A glutamine lies at the heart of the site considered here, on a strand where it follows an isoleucine, a phenylalanine and a leucine, with helices nearby. The target is a BLUF domain-containing protein from Aurantimonadaceae, and the binder is an antibody Fv.

Target sequence: MTIYRLAYVSRPSPEISADDLRRIAAIAARRNAELEITGILIHEFHRFTQLLEGPLDAIEALMVSIIADERHSGIRIFLQQSAEARSLSRWILWSDYDRTAMSAGELEVREEIVRAALESLAELDAERQSGLSPEPG

Starting design: VH: EVQLVQSGAEVKKPGSSVKVSCKASGGTFRSYAISWVRQAPGQGLEWMGAIDLFSGTTNYAQKFQGRVTITADESTSTAYMELSSLRSEDTAVYYCARQGRYMPLIRYWGQGTLVTVSS VL: NFMLTQPHSVSESPGKTVTISCTRSSGNILFSHVQWYQQRPGSAPTTVIYEDTGRPSGVPDRFSGSIDSSSNSASLTISGLKTEDEADYYCQSFDFRVNELVFGGGTKLTVL

The two are predicted to dock like this:
């Protein structure tokens, strides 16, 4: 019953539109259902945040495609773990343009993954600042 | 400023246990994990396990499962690693290290604790 | 568990460039960010590369990291070698199947 869980942040292409997001959602929902992948893709504040849960081999194969996708850049994986149970029973797109109806439990997962993303980015910024020193010649 | 200060060197007999402490200062104690890594003389780095300081959840390398216990005390900002049933092969420098909670990377290392197991 | 394989030793002259490889035996290296650590004799390790290519503040820009997915490997490249770069270097990744950190065997860099 081991479920692999992975999350990343990225920067959407500046040209990405509401129609592009709808197309991404349709393709991803069908493919992820076939691969037994559940999760959430969040589009807000010019950022993608995605949580993926499922079989390890399926997640790895999907991530190869995600990394190569030119509709976003600056991909940073901020969560990787094994789990005994899923947090989500389906794959969801949530965006400023098109808010899918979500249960209270699903909304809680969205809030937690965004918080984790922001805490990870803050941790990285703090480490960069604490390591600052003049460079030798 | 993050600092990890470990307890002093120890000499142990085979079959006994050792408990090494790692006092963390700087930053928020519950915001990261503590990893334990050892290095035998002339050898490479070997991960032993970690504790998530927020949840208290531990994760141990399969090689050490059953012999290692990692704990933490938030009131003293100190993590501990206890290794039991010591053998001469356990002679090593033992490091604690600050690991991210969400990504398994290490930024800060303790100074190391030499544990010598000899009869 | 997968293993990370590094050359046992490398050497090069001051001012030259050296590359240290780190090859993952199974699974895809793209999903396990690779860190690189420098360890001088008698000292604790210090991080020189995080998350494949990131360089902590204070690490000279002559240190760089890269990933080659076709060979399932990571590399640490040090250009403009200085005698102070003489150290042991370790790569590290994460095995998600067992939730374990995995270190490479280490590479001794000698600057001649």
């Amino acid at each position: 019953m081991t479920i692999y869980r992975l999350a990343y942040v990225s920067r959407p292409s500046p040209e990405i539109s509401a129609d592009d997001l709808r197309r991404i959602a349709a393709i991803a929902a069908r493919r992820n259902a076939e691969l037994e992948i559940t999760g959430i893709l969040i589009h807000e504040f010019h950022r993608f945040t995605q949580l993926l849960e499922g079989p390890l081999d399926a997640i790895e194969a999907l991530m190869v495609s995600i990394i190569a996708d030119e509709r976003h850049s600056g991909i940073r994986i901020f969560l990787q773990q094994s789990a005994e149970a899923r947090s989500l029973s389906r794959w969801i797109l949530w965006s400023d343009y098109d808010r899918t109806a979500m249960s209270a439990g699903e909304l809680e997962v969205r809030e937690e993954i965004v918080r984790a993303a922001l805490e990870s980015l803050a941790e990285l910024d703090a480490e960069r600042q604490s390591g600052l020193s003049p460079e030798p010649g | 400023e993050v600092q990890l200060v470990q307890s002093g060197a120890e000499v142990k007999k085979p079959g006994s246990s050792v408990k090494v402490s790692c006092k963390a200062s700087g930053g928020t104690f519950r915001s990261y994990a503590i990893s334990w890594v050892r290095q035998a003389p002339g050898q490479g780095l070997e991960w032993m396990g970690a504790i998530d300081l927020f949840s208290g959840t531990t994760n141990y390398a399969q090689k050490f499962q059953g012999r290692v216990t990692i704990t933490a005390d938030e009131s003293t900002s100190t993590a501990y690693m206890e290794l039991s049933s010591l053998r001469s092969e356990d002679t090593a420098v033992y490091y604690c290290a600050r690991q991210g909670r969400y990504m398994p990377l290490i930024r800060y290392w303790g100074q190391g604790t030499l544990v010598t197991v000899s009869s | 568990n997968f293993m990370l394989t590094q050359p046992h030793s490398v050497s090069e002259s001051p001012g030259k460039t050296v590359t240290i490889s780190c090859t993952r035996s199974s699974g895809n290296i793209l999903f396990s960010h690779v860190q690189w650590y420098q360890q001088r004799p008698g000292s604790a390790p210090t991080t020189v590369i995080y998350e494949d290519t990131g360089r902590p503040s204070g690490v000279p820009d002559r240190f760089s990291g890269s990933i080659d997915s076709s060979s399932n490997s990571a590399s640490l490249t040090i250009s403009g070698l200085k005698t102070e770069d003489e150290a042991d270097y370790y790569c590290q990744s994460f095995d998600f199947r067992v939730n374990e950190l995995v270190f490479g065997g280490g590479t001794k860099l000698t600057v001649l």

All structures and binding effects described here are computed predictions, and none is an experimental finding. Binder residues are marked heavy or light and numbered sequentially along each chain, not by an antibody scheme; unmarked residues belong to the target. Each candidate is built from and compared with the parent, the best design so far. The first parent is the starting design, which cannot be placed reliably on the target.

## Candidate 1

Predicted binding after heavy R98->Y, light F31->R and light R97->F is weaker. These replacements exchange charged and aromatic side chains in CDR-H3, CDR-L1 and CDR-L3, respectively. Neither design has a dependable pose, so contacts cannot explain the decline, and the parent stays.

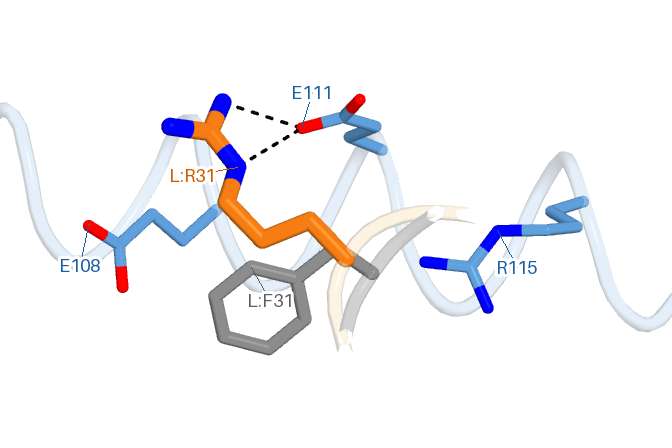
Light F31->R with target E108, E111 and R115, the old binder laid onto the new pose, showing the old side chain in gray, the new in orange and target residues in blue. In every panel, a dashed line is a polar contact in that particular model; some don't hold up in repeat predictions, and the text doesn't count them.

## Candidate 2

In modelled binding, the heavy R98->L variant is impaired. Leucine removes a positive charge at the base of CDR-H3, but the placement remains too uncertain to show why that matters. Arginine is retained.

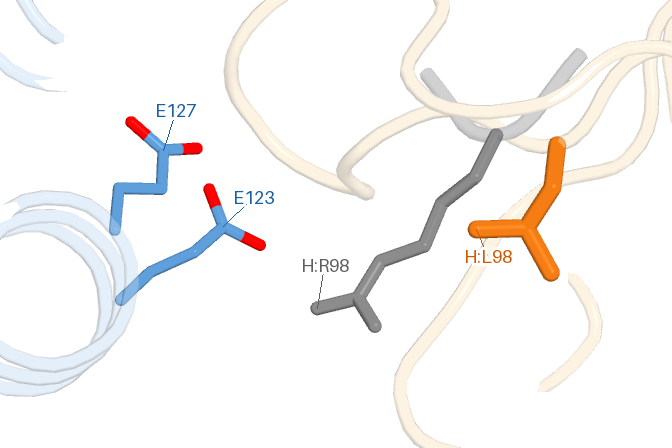
Heavy R98->L with target E123 and E127.

## Candidate 3

Computed binding strength for the light F96->W variant seems level with the parent's. This candidate does settle into a pose, with the CDR-L3 tryptophan against Y4, Q80 and Q81 and its backbone hydrogen-bonded to S82. A clearer pose alone is no gain, and the replacement is set aside.

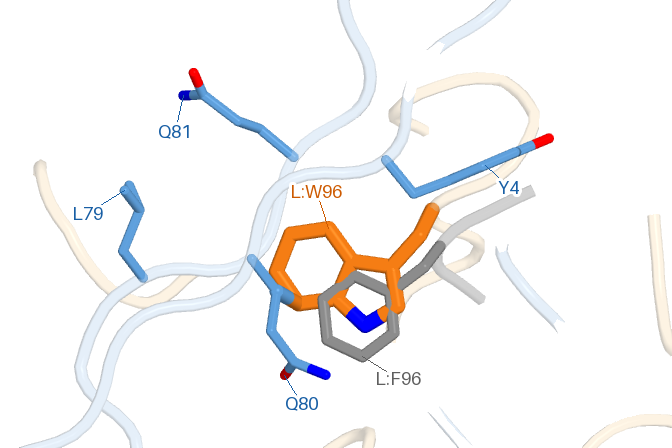
Light F96->W with target Y4, L79, Q80 and Q81.

## Candidate 4

With heavy M103->W, predicted binding holds steady. Exchanging a flexible CDR-H3 side chain for a bulky aromatic one leaves the docking unresolved, and the parent is kept.

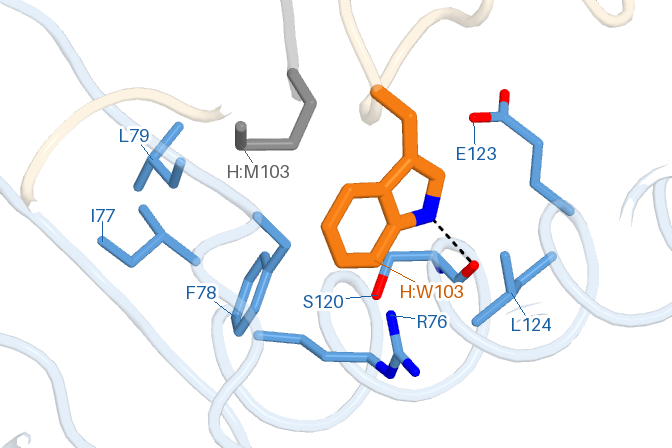
Heavy M103->W with target R76 to L79, S120, E123 and L124.

## Candidate 5

Carrying light R97->Y, the binder is expected to bind worse than the parent. CDR-L3 gives up a charge for a ring, but neither design offers trustworthy contacts to interpret. The replacement is dropped.

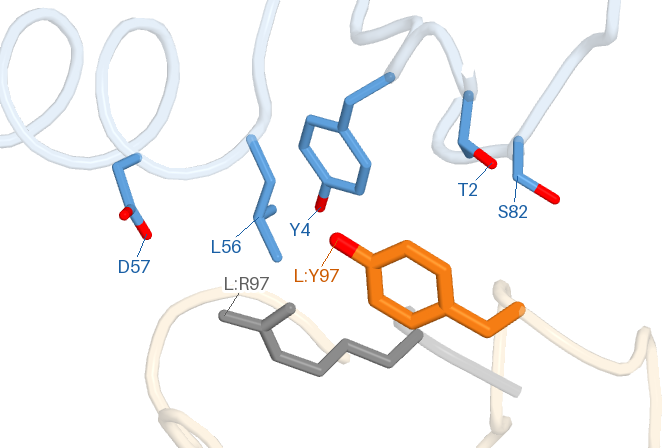
Light R97->Y with target Y4, L56, D57 and S82.

## Candidate 6

Modelled binding after light F31->W is weaker. The larger ring in CDR-L1 brings no settled pose, so the cause stays open. The starting design remains the parent.

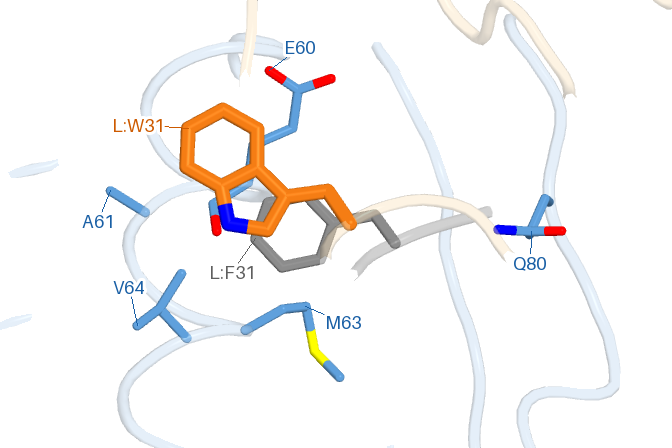
Light F31->W with target E60, M63, V64 and Q80.

## Candidate 7

In predicted binding, the heavy M103->L variant is greatly improved. Where methionine had no assignable partners, leucine rests against F78, L79 and Q80 on the target strand. Methionine, tryptophan and leucine are all hydrophobic, so shape is the likely distinction: a compact, branched side chain may fit this largely nonpolar patch better than a flexible chain or a broad ring. This candidate becomes the parent.

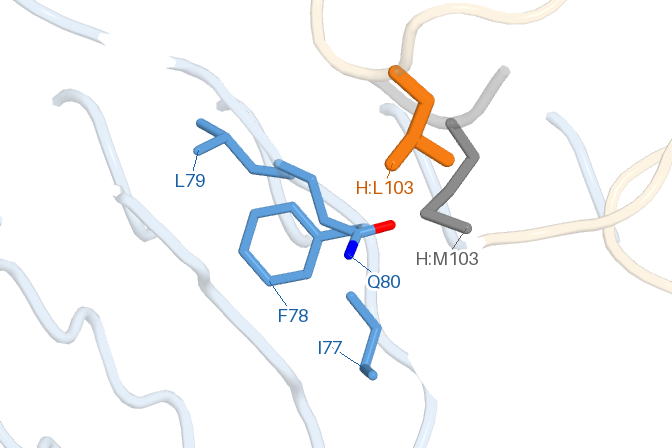
Heavy M103->L with target I77, F78, L79 and Q80.

## Candidate 8

Computed binding strength for the light R97->I variant is far lower than the parent's. Arginine lies against L56 and forms a salt bridge with D57, whereas isoleucine meets Y4 instead.

The binder also shifts. Heavy Y102 loses its packing with L79 and its backbone pairing with Q80, moving to E119 and S120, while heavy L103 leaves F78. Heavy R101 gains a backbone hydrogen bond to E123. Losing the salt bridge and loosening the hold on the strand may together explain the cost. The parent stands.

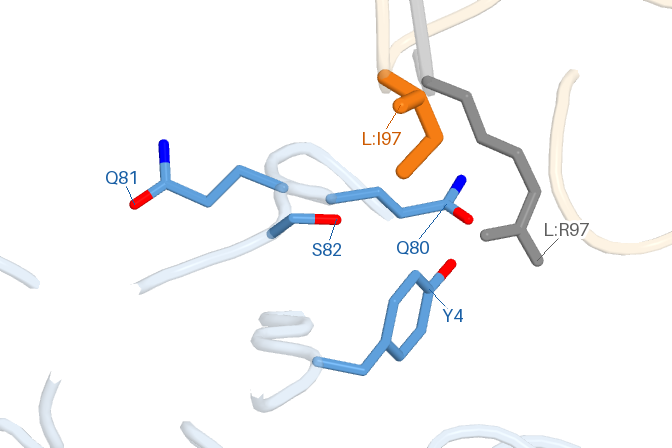
Light R97->I with target Y4, Q80, Q81 and S82, the old binder laid onto the new pose.

## Candidate 9

With light P56->L, modelled binding holds steady. Neither side chain keeps a lasting contact with the target, which probably explains the tolerance at this CDR-L2 position. A salt bridge appears between light R97 and target E60 without evident benefit, and proline is retained.

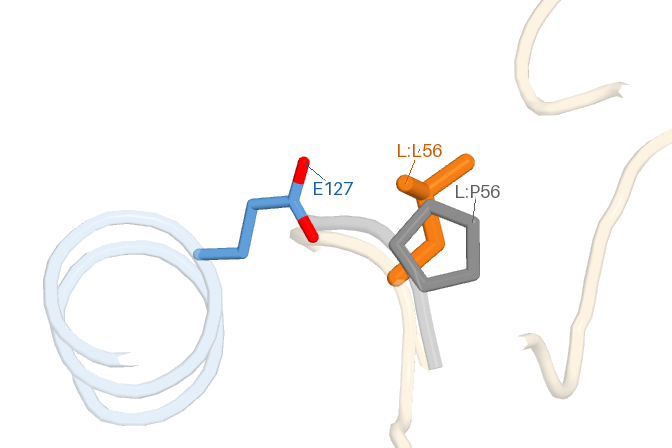
Light P56->L with target E127.

## Candidate 10

Carrying light S57->Y, light R97->Y and light N99->Q, the binder is predicted to bind like the parent. In CDR-L2, serine only grazes E127, while tyrosine lies against G131. In CDR-L3, light Y97 gives up the D57 salt bridge but keeps L56, adding packing and a backbone hydrogen bond with Y4. Light Q99 trades a hydrogen bond to S82 for packing against Q81 and S82.

As the pose moves, heavy Y102 loses L79 and Q80. Meanwhile the heavy R101 backbone bonds to E123, and Q80 gains a hydrogen bond from light S32 and packing from light F94. Gains plausibly offset losses, so the D57 salt bridge appears dispensable in some settings. None of these replacements is carried forward.

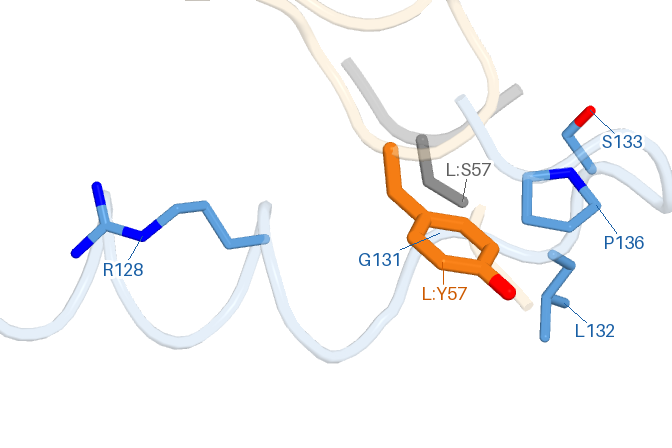
Light S57->Y with target R128, G131, L132 and S133, the old binder laid onto the new pose.

## Candidate 11

Expected binding after light F31->Y, light F96->L and light R97->V is much weaker. In the parent, light F31 covers E60, M63, V64 and I67 on a helix, while its backbone bonds to Q80. Light F96 sits against Y4, L56 and Q80, and light R97 engages L56 and D57.

The candidate adds a hydroxyl at a mostly nonpolar patch, removes a ring and removes a charge, and it can no longer be docked with confidence. Any of these changes could be responsible, and all are discarded.

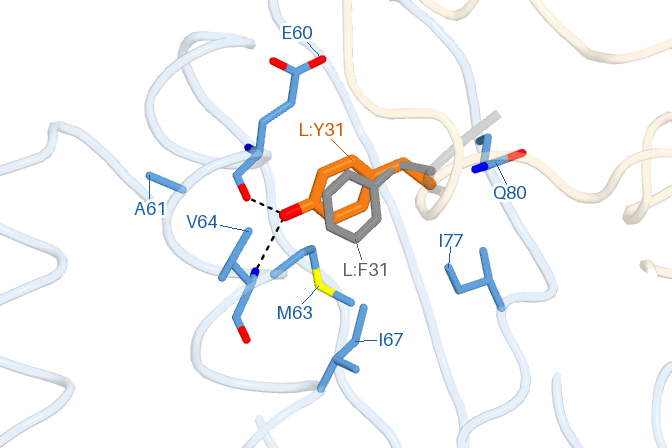
Light F31->Y with target E60, M63, V64, I67 and Q80.

## Candidate 12

In computed binding, the variant with light F31->V, light F96->Y and light R97->S is severely impaired. Valine offers the helix less surface than phenylalanine, tyrosine adds polarity to the ring that met Y4 and L56, and serine cannot form a salt bridge with D57. With no reliable pose, these remain possible causes that cannot be separated. The parent is kept.

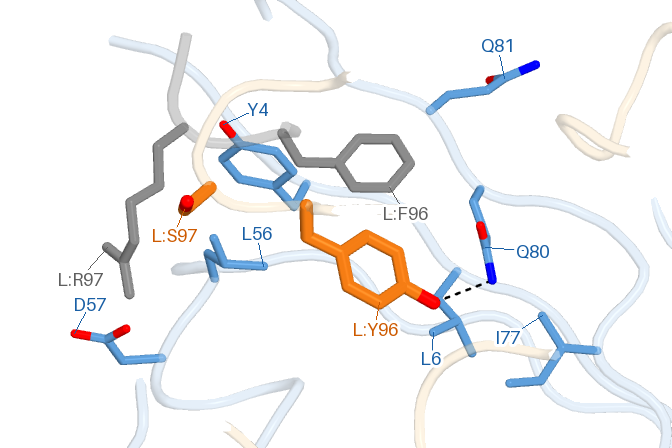
Light F96->Y and light R97->S with target Y4, L56, D57 and Q80.

## Candidate 13

Predicted binding strength for the light H33->I variant is far below the parent's. This CDR-L1 histidine only brushes I77 and Q80. Isoleucine packs against I77, but the binder moves and light F31 loses I67. These modest contact changes hardly explain so large a decline; histidine may help position the loop, and it stays.

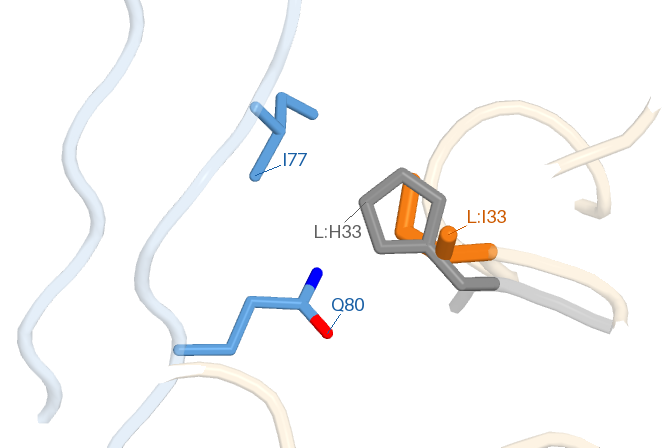
Light H33->I with target I77 and Q80.

## Candidate 14

With light G54->L, modelled binding improves. Glycine in CDR-L2 has no persistent target partner, whereas leucine reaches L124 on a helix. Burying nonpolar surface between the leucines is a plausible source of the gain. Light R97 also acquires a salt bridge with E60, although that bridge accompanies no improvement in candidate 9. The new parent carries heavy L103 and light L54.

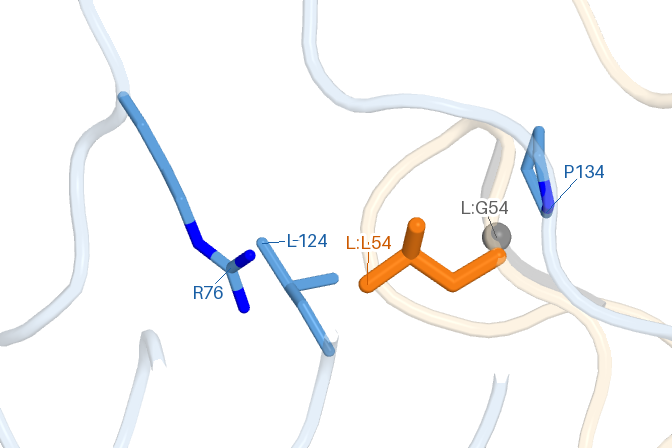
Light G54->L with target R76, L124 and P134.

## Candidate 15

Carrying heavy G100->P, light F31->I and light S32->F, the binder is expected to bind better than the parent. In CDR-H3, proline rests on E123 and L124, where glycine made no stable contact, and it may also stiffen the loop. In CDR-L1, light I31 keeps M63 and the backbone bond to Q80 but releases E60 and V64. Next to it, light F32 covers Y4, L56 and E60, where serine merely skimmed Q80. The loop's aromatic ring has in effect moved along one position.

The pose adjusts, bringing heavy Y102 to S120, heavy L103 to L124 and the heavy R101 backbone into a hydrogen bond with E123. In exchange, heavy R107 loses its E127 salt bridge, light H33 its bond to the I77 backbone, and light L54 its contact with L124. No single replacement can be credited, and all are kept.

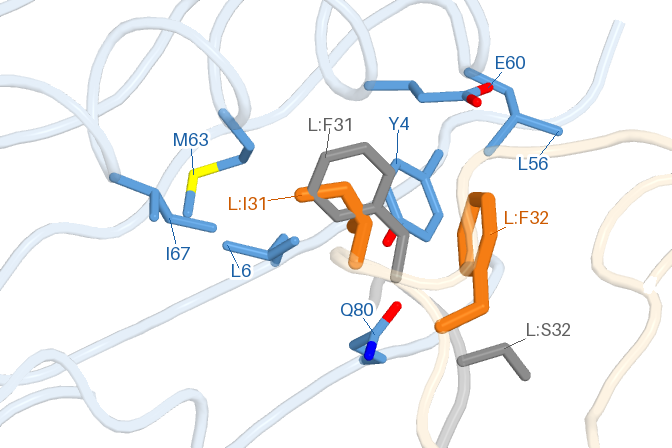
Light F31->I and light S32->F with target Y4, L56, E60, M63 and Q80.

## The resulting design

Candidate 15 is the best overall and is predicted to bind far better than the start. It carries heavy G100->P, heavy M103->L, light F31->I, light S32->F and light G54->L.

Final sequence: VH: EVQLVQSGAEVKKPGSSVKVSCKASGGTFRSYAISWVRQAPGQGLEWMGAIDLFSGTTNYAQKFQGRVTITADESTSTAYMELSSLRSEDTAVYYCARQPRYLPLIRYWGQGTLVTVSS VL: NFMLTQPHSVSESPGKTVTISCTRSSGNILIFHVQWYQQRPGSAPTTVIYEDTLRPSGVPDRFSGSIDSSSNSASLTISGLKTEDEADYYCQSFDFRVNELVFGGGTKLTVL

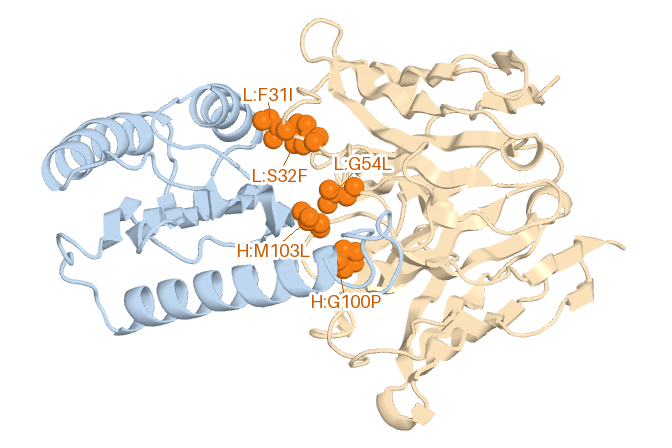
The whole final complex, with the target pale blue, the binder pale orange and side chains that differ from the start as orange spheres.

The predictions favor a binder that holds the strand around Q80 through nonpolar packing and backbone hydrogen bonds. Leucine at heavy 103 has the clearest support, while heavy Y102 and light I31 supply backbone bonds to Q80. The Y4 and L56 patch accommodates the rings of light F32 and light F96, with light R97 pairing with D57 at its edge. Toward E123, L124 and R128, the favored design presents nonpolar heavy P100 and light L54, with hydrogen bonds from heavy R107 and light Y50 to the target backbone. Heavy P100, light I31 and light F32 are supported only as a set.

The predictions argue against leucine at heavy 98, tryptophan at light 31, isoleucine at light 33, isoleucine or tyrosine alone at light 97, and replacing light F31, F96 and R97 together. They favor hydrophobic side chains shaped to each patch, with the neighboring light H33 and light R97 left in place.